Scientist: The target is a twin-arginine translocation pathway signal protein from Sphingomonadales: MQDIIDTPVNRRGLLGAGIFGGLALAAGGTSVAAPLIPAPRLRPEVRQRALAAMSRHIGRIKHRDLIGICDFDDPSATPRFHLLDVASGKVDSLLVAHGRGSDPAHTGWLKRFSNEVGSAASSSGAFVTAEEYYGNHGRSRRIDGLDPTNSNARSRAVVIHGAWYAERQMIAQHGKLGRSEGCFAFGSSDLAQVMARLGPGRLIYADKVDRA

The starting nanobody, numbered sequentially, is: EVQLVESGGRLVRTGGSLRLSCAASGYTGNVIRLGWFRQAPGKEREVVAAIDAANGITWYADSVKGRFTISRDNAKNTVYLQMNSLKPEDTAVYYCARDVRIKLSSGTYGPYFYWGQGTQVTVSS

In silico complex, binder last:
Amino acid sequence: MQDIIDTPVNRRGLLGAGIFGGLALAAGGTSVAAPLIPAPRLRPEVRQRALAAMSRHIGRIKHRDLIGICDFDDPSATPRFHLLDVASGKVDSLLVAHGRGSDPAHTGWLKRFSNEVGSAASSSGAFVTAEEYYGNHGRSRRIDGLDPTNSNARSRAVVIHGAWYAERQMIAQHGKLGRSEGCFAFGSSDLAQVMARLGPGRLIYADKVDRA
Amino acid sequence: EVQLVESGGRLVRTGGSLRLSCAASGYTGNVIRLGWFRQAPGKEREVVAAIDAANGITWYADSVKGRFTISRDNAKNTVYLQMNSLKPEDTAVYYCARDVRIKLSSGTYGPYFYWGQGTQVTVSS
Repeated sequence: MQDIIDTPVNRRGLLGAGIFGGLALAAGGTSVAAPLIPAPRLRPEVRQRALAAMSRHIGRIKHRDLIGICDFDDPSATPRFHLLDVASGKVDSLLVAHGRGSDPAHTGWLKRFSNEVGSAASSSGAFVTAEEYYGNHGRSRRIDGLDPTNSNARSRAVVIHGAWYAERQMIAQHGKLGRSEGCFAFGSSDLAQVMARLGPGRLIYADKVDRA
Repeated sequence: EVQLVESGGRLVRTGGSLRLSCAASGYTGNVIRLGWFRQAPGKEREVVAAIDAANGITWYADSVKGRFTISRDNAKNTVYLQMNSLKPEDTAVYYCARDVRIKLSSGTYGPYFYWGQGTQVTVSS
């Protein structure tokens, strides 16, 4: 999946908004000035569905200790891509863009999924991560769809990649992220974490579970 | 075949202004996004400004917000970058880029990314 921005690094926007008045002190300390981010929440129902997907696809998933979980019932302005450490239950939550075919009015809210070639929409279901490559978006990772809802992921070139429009400063300027063509698009620092932790043979689960 | 041609780069003094243009020829339908990038010597290419073709929402890098303005003229198939209050740090080769949806050999539509050749902007102290 391609976009207009092929720059893998955002040189500034990392510290553009927030409370970063905290100074990293102490020579040996690892205190990092971090933005005030709303507490990330991996909703129990979405977590449960992701674990069920792991069970259904156990023969396709090589590494079972970490799961990527995208809760598309949250808006793009919310950290909604969750890296779940299965053993500890620890969650790290990241911003992720959705496909423009899923949000034609660009509301920041995913309205629908599609598996159709050419739809430019995000797809739901289980994916398994595959090989890394370098493309128009820079460093990227292919993913394969494991469910009928996303079976065209490879032929549609739905991948993990970086994008300037998925940077936190998009939220500061517009209250939402930009949109991909159906890929999982991350800002540069978040992409580095995703590429390092979601190597090949790992589950990504994407869903939209309406709130009661 | 889509071609993007930047123009307007030159030497200017600190505090000066400059307007870059990027004319496109060839395939002009289904433009998704238009943008300006820059690359300073020894640095990676970075996005400077972008505009969503459908809804007109603009984005600017923090280093240029308030000083640079991206705009377009659809009739001329041209995108502009107005650069004000220029600083030596703005010295770079400036590239325009377009993300377009083109018809693939499969008969479906997919995105394709085009770059211009670049135009040099030099800001002297």

Colleague: All the structures and binding changes here are computed predictions, not observations.

Scientist: Does tyrosine in place of Asp52 in CDR2, with arginine in place of Ala97 in CDR3, give this binder better affinity than the start?

Colleague: No, poorer predicted affinity. Neither design has a reliable placement on the target, so contacts cannot explain it. Both mutations are dropped.

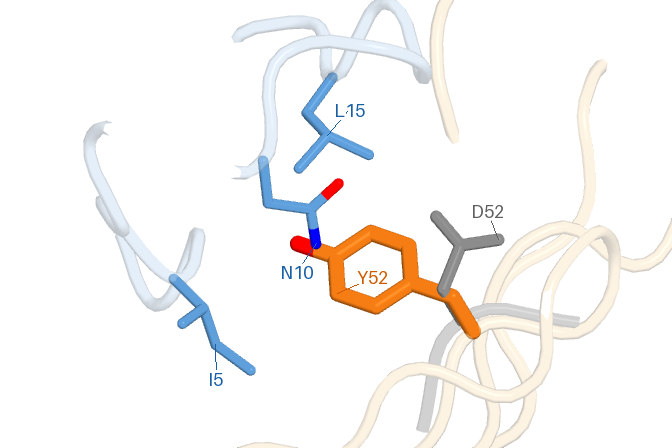
Tyrosine (orange, new) in place of Asp52 (gray, old), with target Ile5, Asn10 and Leu15 (blue) and the old binder overlaid on the new pose. Dashes in these pictures mark polar contacts in a single prediction; only those that persist from model to model count as bonds in the text.

Scientist: Would tyrosine in place of Arg33, in CDR1, tighten or loosen the grip?

Colleague: Tighten it greatly, the predictions say. The binder now has a credible placement, with Tyr33 against target Trp164 and Tyr165 and hydrogen bonded to the backbone of target Arg179. A ring probably suits this aromatic patch better than a positive charge beside Arg179. This becomes the best design so far.

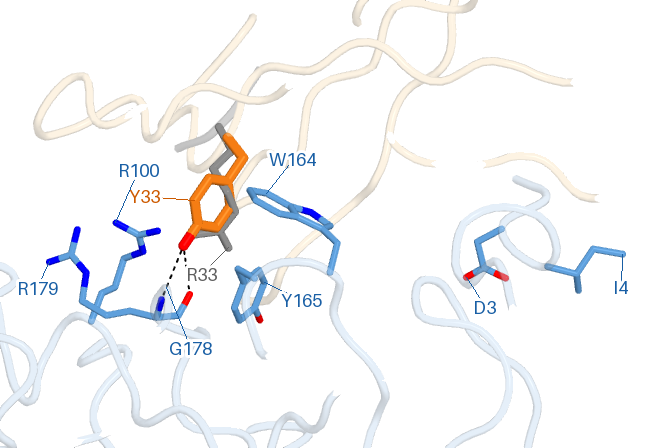
Tyrosine in place of Arg33, with target Trp164, Tyr165 and Arg179.

Scientist: Does glutamate in place of Gly110, in CDR3, hurt binding?

Colleague: Yes, it badly hurts predicted binding. Gly110 has no consistent target contact, yet the binder's placement becomes uncertain without it. The loop may need glycine's flexibility in this design, so Gly110 stays.

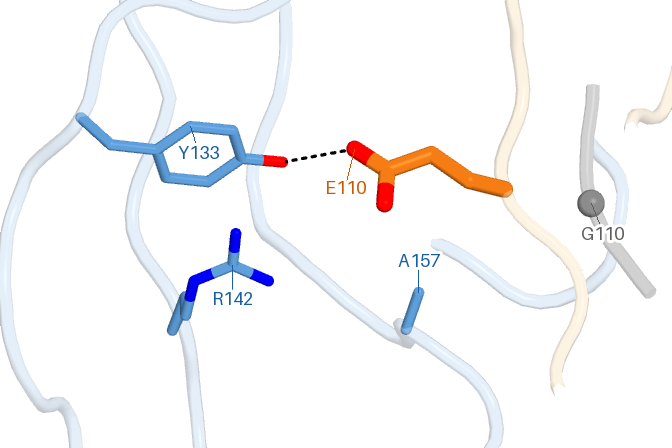
Glutamate in place of Gly110, with target Tyr133, Arg142 and Ala157.

Scientist: Is glutamate in place of Tyr33, with glutamine in place of Asp52, likely to be harmful?

Colleague: Yes, it is predicted to be very harmful. The pair removes the Tyr33 ring and Asp52's salt bridges to target Arg100 and Arg179, leaving no dependable binding mode. Neither mutation can be blamed alone, and both are dropped.

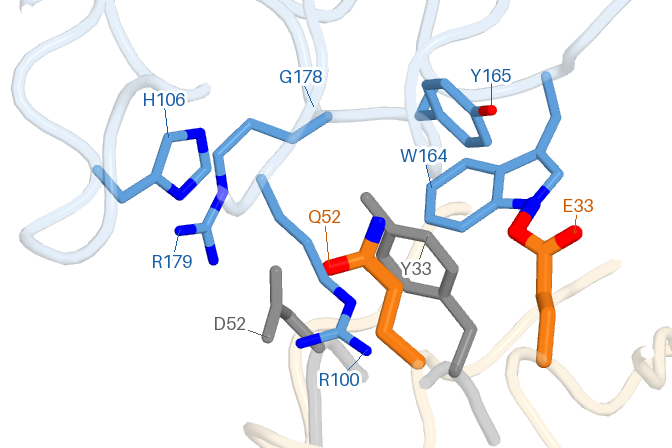
Glutamate and glutamine in place of Tyr33 and Asp52, with target Arg100, Trp164, Tyr165 and Arg179.

Scientist: Does asparagine in place of Tyr33 give better affinity than the best design so far?

Colleague: No, far poorer computed affinity. Even with Asp52 intact, the placement becomes unreliable. Asparagine can hydrogen bond, but probably lacks the reach and surface to cover target Trp164 and Tyr165. Tyr33 stays.

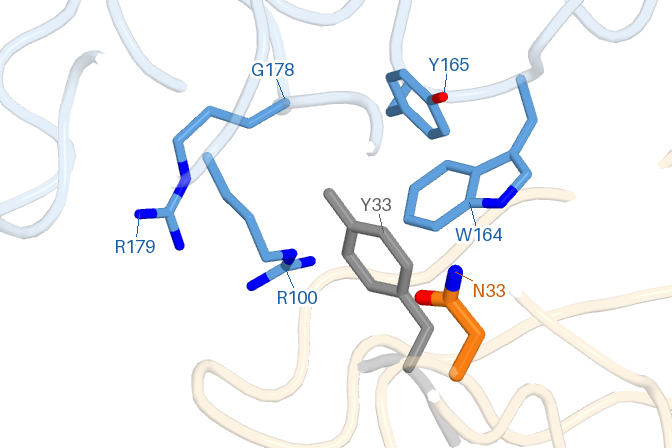
Asparagine in place of Tyr33, with target Trp164, Tyr165 and Arg179.

Scientist: Would tyrosine in place of Ala54, in CDR2, tighten or loosen the grip?

Colleague: Tighten it, as modelled. Alanine only grazes target Arg100 and Arg179, whereas tyrosine rests against Arg100 as the binder shifts. Its ring plausibly complements arginine's flat, charged end. Tyr54 is carried forward.

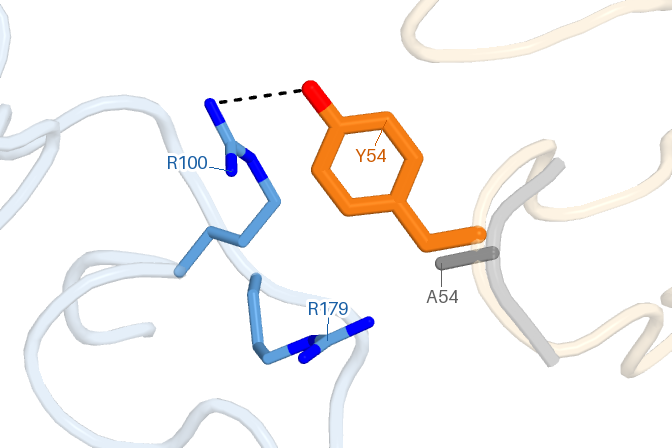
Tyrosine in place of Ala54, with target Arg100 and Arg179.

Scientist: Does tyrosine in place of Asp52, with valine in place of Pro111 in CDR3, hurt binding?

Colleague: Yes, predicted binding suffers severely. Before, Asp52 forms a salt bridge with target Arg179 and Pro111 lies against target His137. Afterward, no trustworthy placement remains. Either mutation could be responsible, and neither is kept.

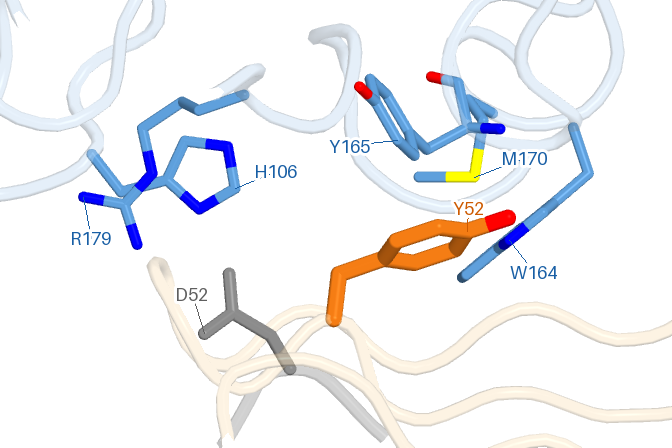
Tyrosine in place of Asp52, overlaid on the earlier pose, with target His106, Trp164 and Arg179.

Scientist: Is leucine in place of Arg101, in CDR3, likely to be harmful?

Colleague: Yes, harm is expected. Arg101 forms a salt bridge with target Glu181, while leucine merely brushes that residue and target Arg100. The binder shifts and its Pro111 backbone gains a hydrogen bond to target Asn136, apparently too little compensation. Arg101 stays.

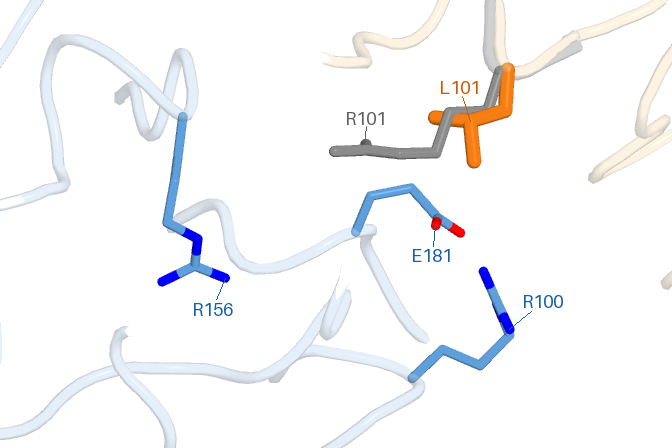
Leucine in place of Arg101, with target Arg100, Arg156 and Glu181.

Scientist: Does tyrosine in place of Thr58, in CDR2, give better affinity?

Colleague: No, much poorer predicted affinity. Both residues hydrogen bond to target His174 through their backbone, so that contact does not explain the drop. The binder does shift, perhaps to accommodate the ring. Thr58 remains.

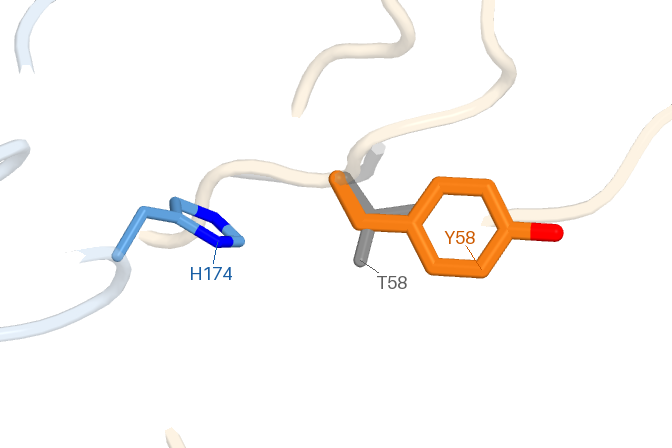
Tyrosine in place of Thr58, with target His174.

Scientist: Would asparagine in place of Pro111 tighten or loosen the grip?

Colleague: Neither, likely, going by the predictions. Proline's packing against target His137 gives way to faint contacts with target Asn136, His137 and Glu181. The binder moves and its Tyr109 meets target Gly118, which may offset the loss. With no clear gain, Pro111 stays.

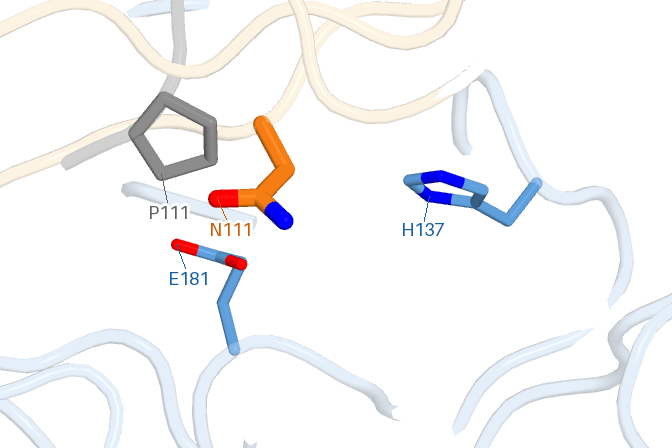
Asparagine in place of Pro111, with target His137 and Glu181.

Scientist: Does valine in place of Tyr54 hurt binding?

Colleague: Yes, it hurts modelled binding. Valine makes no lasting target contact and seems, like alanine, too short to lie against target Arg100. Binder Phe37 gains contact with target Trp164, but Tyr54 is still preferred and kept.

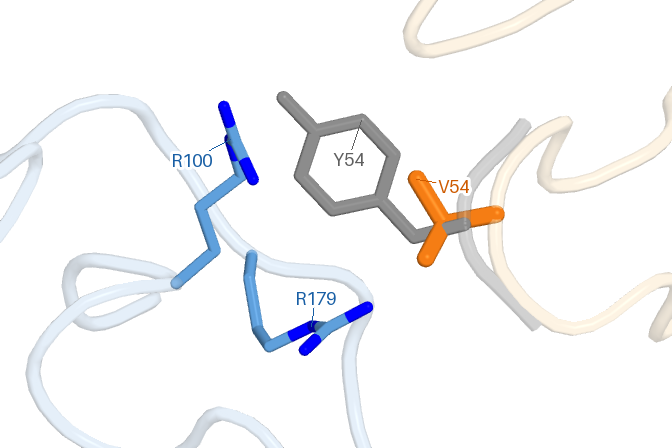
Valine in place of Tyr54, with target Arg100 and Arg179.

Scientist: Is glutamine in place of Tyr33 likely to be harmful?

Colleague: Yes, a large loss is predicted. The binder no longer settles convincingly on the target. Glutamine reaches farther than asparagine, which suggests that length cannot replace a ring against target Trp164 and Tyr165. Tyr33 is retained.

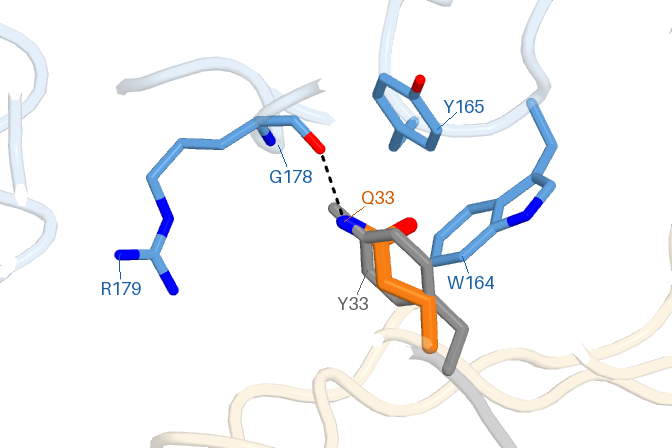
Glutamine in place of Tyr33, with target Trp164, Tyr165 and Arg179.

Scientist: Do glutamates in place of both Asp99 and Gly110, in CDR3, give better affinity than the best design so far?

Colleague: Yes, better predicted affinity. Asp99 hardly reaches target His137, while the longer Glu99 hydrogen bonds to it. Glu110 skims target Ala157, the binder shifts, and its Pro111 backbone gains a hydrogen bond to target Asn136. Glu110 alone fares badly in the earlier design lacking Tyr54, so its effect may depend on context. Neither mutation gets sole credit, and both carry forward.

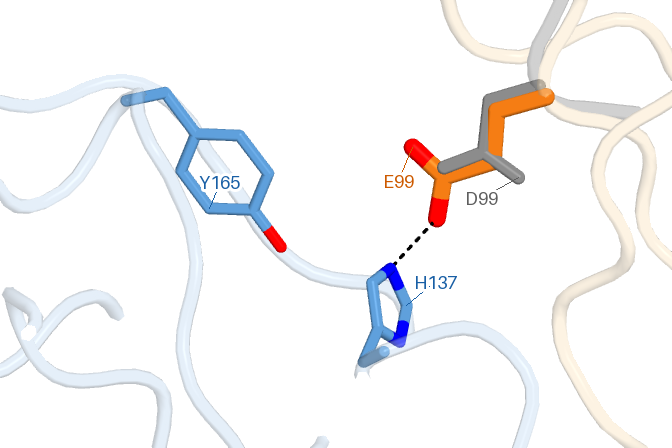
Glutamate in place of Asp99, with target His137 and Tyr165.

Scientist: Would leucine in place of Ala50, in CDR2, tighten or loosen the grip?

Colleague: Loosen it sharply, as computed. Both side chains sit against target Trp164, but with leucine, binder Pro111 loses its hydrogen bond to target Asn136 and binder Phe113 leaves target His137. The extra bulk may disturb how CDR3 is seated. Ala50 stays.

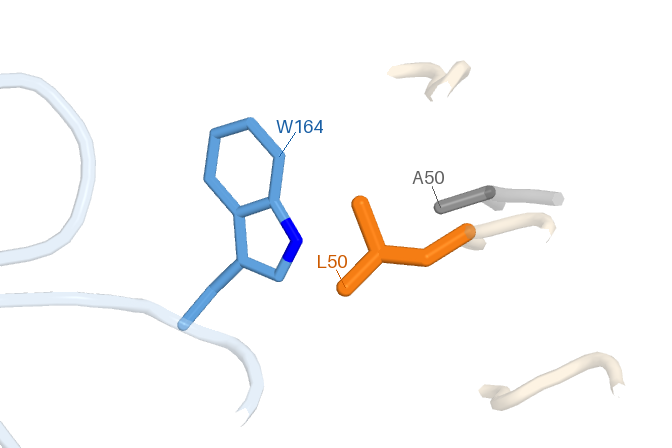
Leucine in place of Ala50, with target Trp164.

Scientist: Does lysine in place of Tyr112, in CDR3, hurt binding?

Colleague: No, it helps predicted binding. Tyrosine leans on target Asn136 and lysine only grazes it, so the contacts do not explain the gain. Lys112 joins the best design so far.

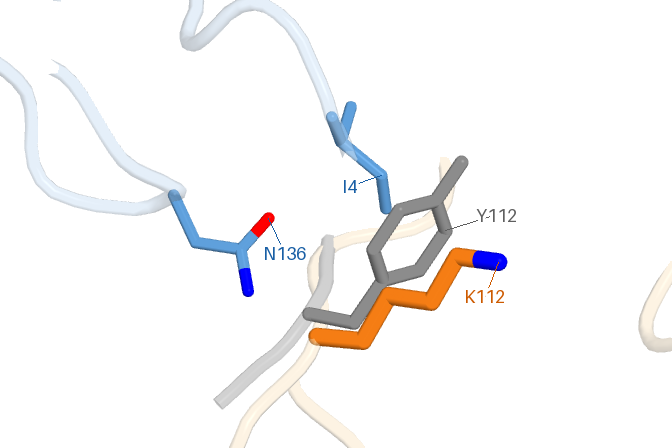
Lysine in place of Tyr112, with target Ile4 and Asn136 and the old binder overlaid on the new pose.

Scientist: Is glutamine in place of Glu99, with glycine in place of Glu110, likely to be harmful?

Colleague: Yes, serious harm is predicted. Gln99 keeps the hydrogen bond to target His137, but glycine gives up the light contact with target Ala157, and binder Trp59 loses its packing against target Gln173. Removing two negative charges may matter, though their effects cannot be separated. Both glutamates stay.

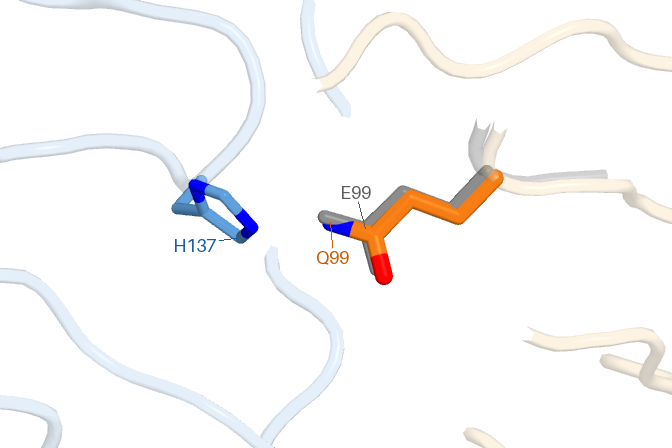
Glutamine in place of Glu99, with target His137.

Scientist: Which design is best overall?

Colleague: The one carrying Tyr33, Tyr54, Glu99, Glu110 and Lys112, predicted to bind far better than the start: EVQLVESGGRLVRTGGSLRLSCAASGYTGNVIYLGWFRQAPGKEREVVAAIDAYNGITWYADSVKGRFTISRDNAKNTVYLQMNSLKPEDTAVYYCAREVRIKLSSGTYEPKFYWGQGTQVTVSS

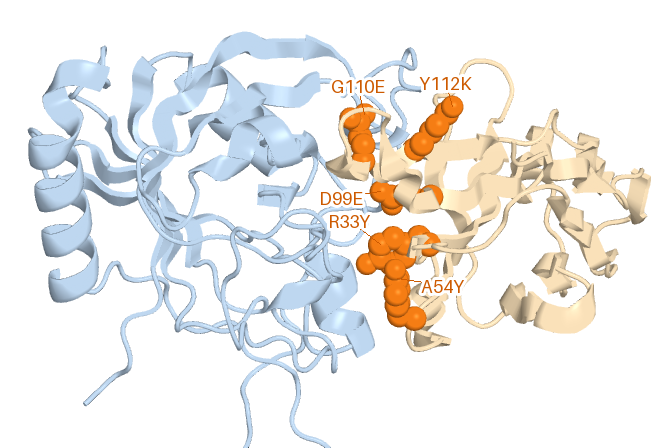
The final complex, with the target pale blue, the binder pale orange and side chains that differ from the start as orange spheres.

Scientist: What does this target want from a binder?

Colleague: The predictions favor covering target Trp164 and Tyr165 with tyrosine at binder position 33. The binder's Val47, small Ala50 and Trp59 also meet Trp164. They favor matched charges, with binder Asp52 facing target Arg179 and binder Arg101 facing target Glu181, plus an aromatic ring at 54 against target Arg100. In CDR3, they favor Glu99 reaching target His137, accompanied by Glu110, and lysine over tyrosine at 112.

Position 111 tolerates asparagine. The predictions argue against charged or amide side chains at 33, small ones at 54, leucine at 101, added bulk at 50 or 58, and removing both CDR3 glutamates together.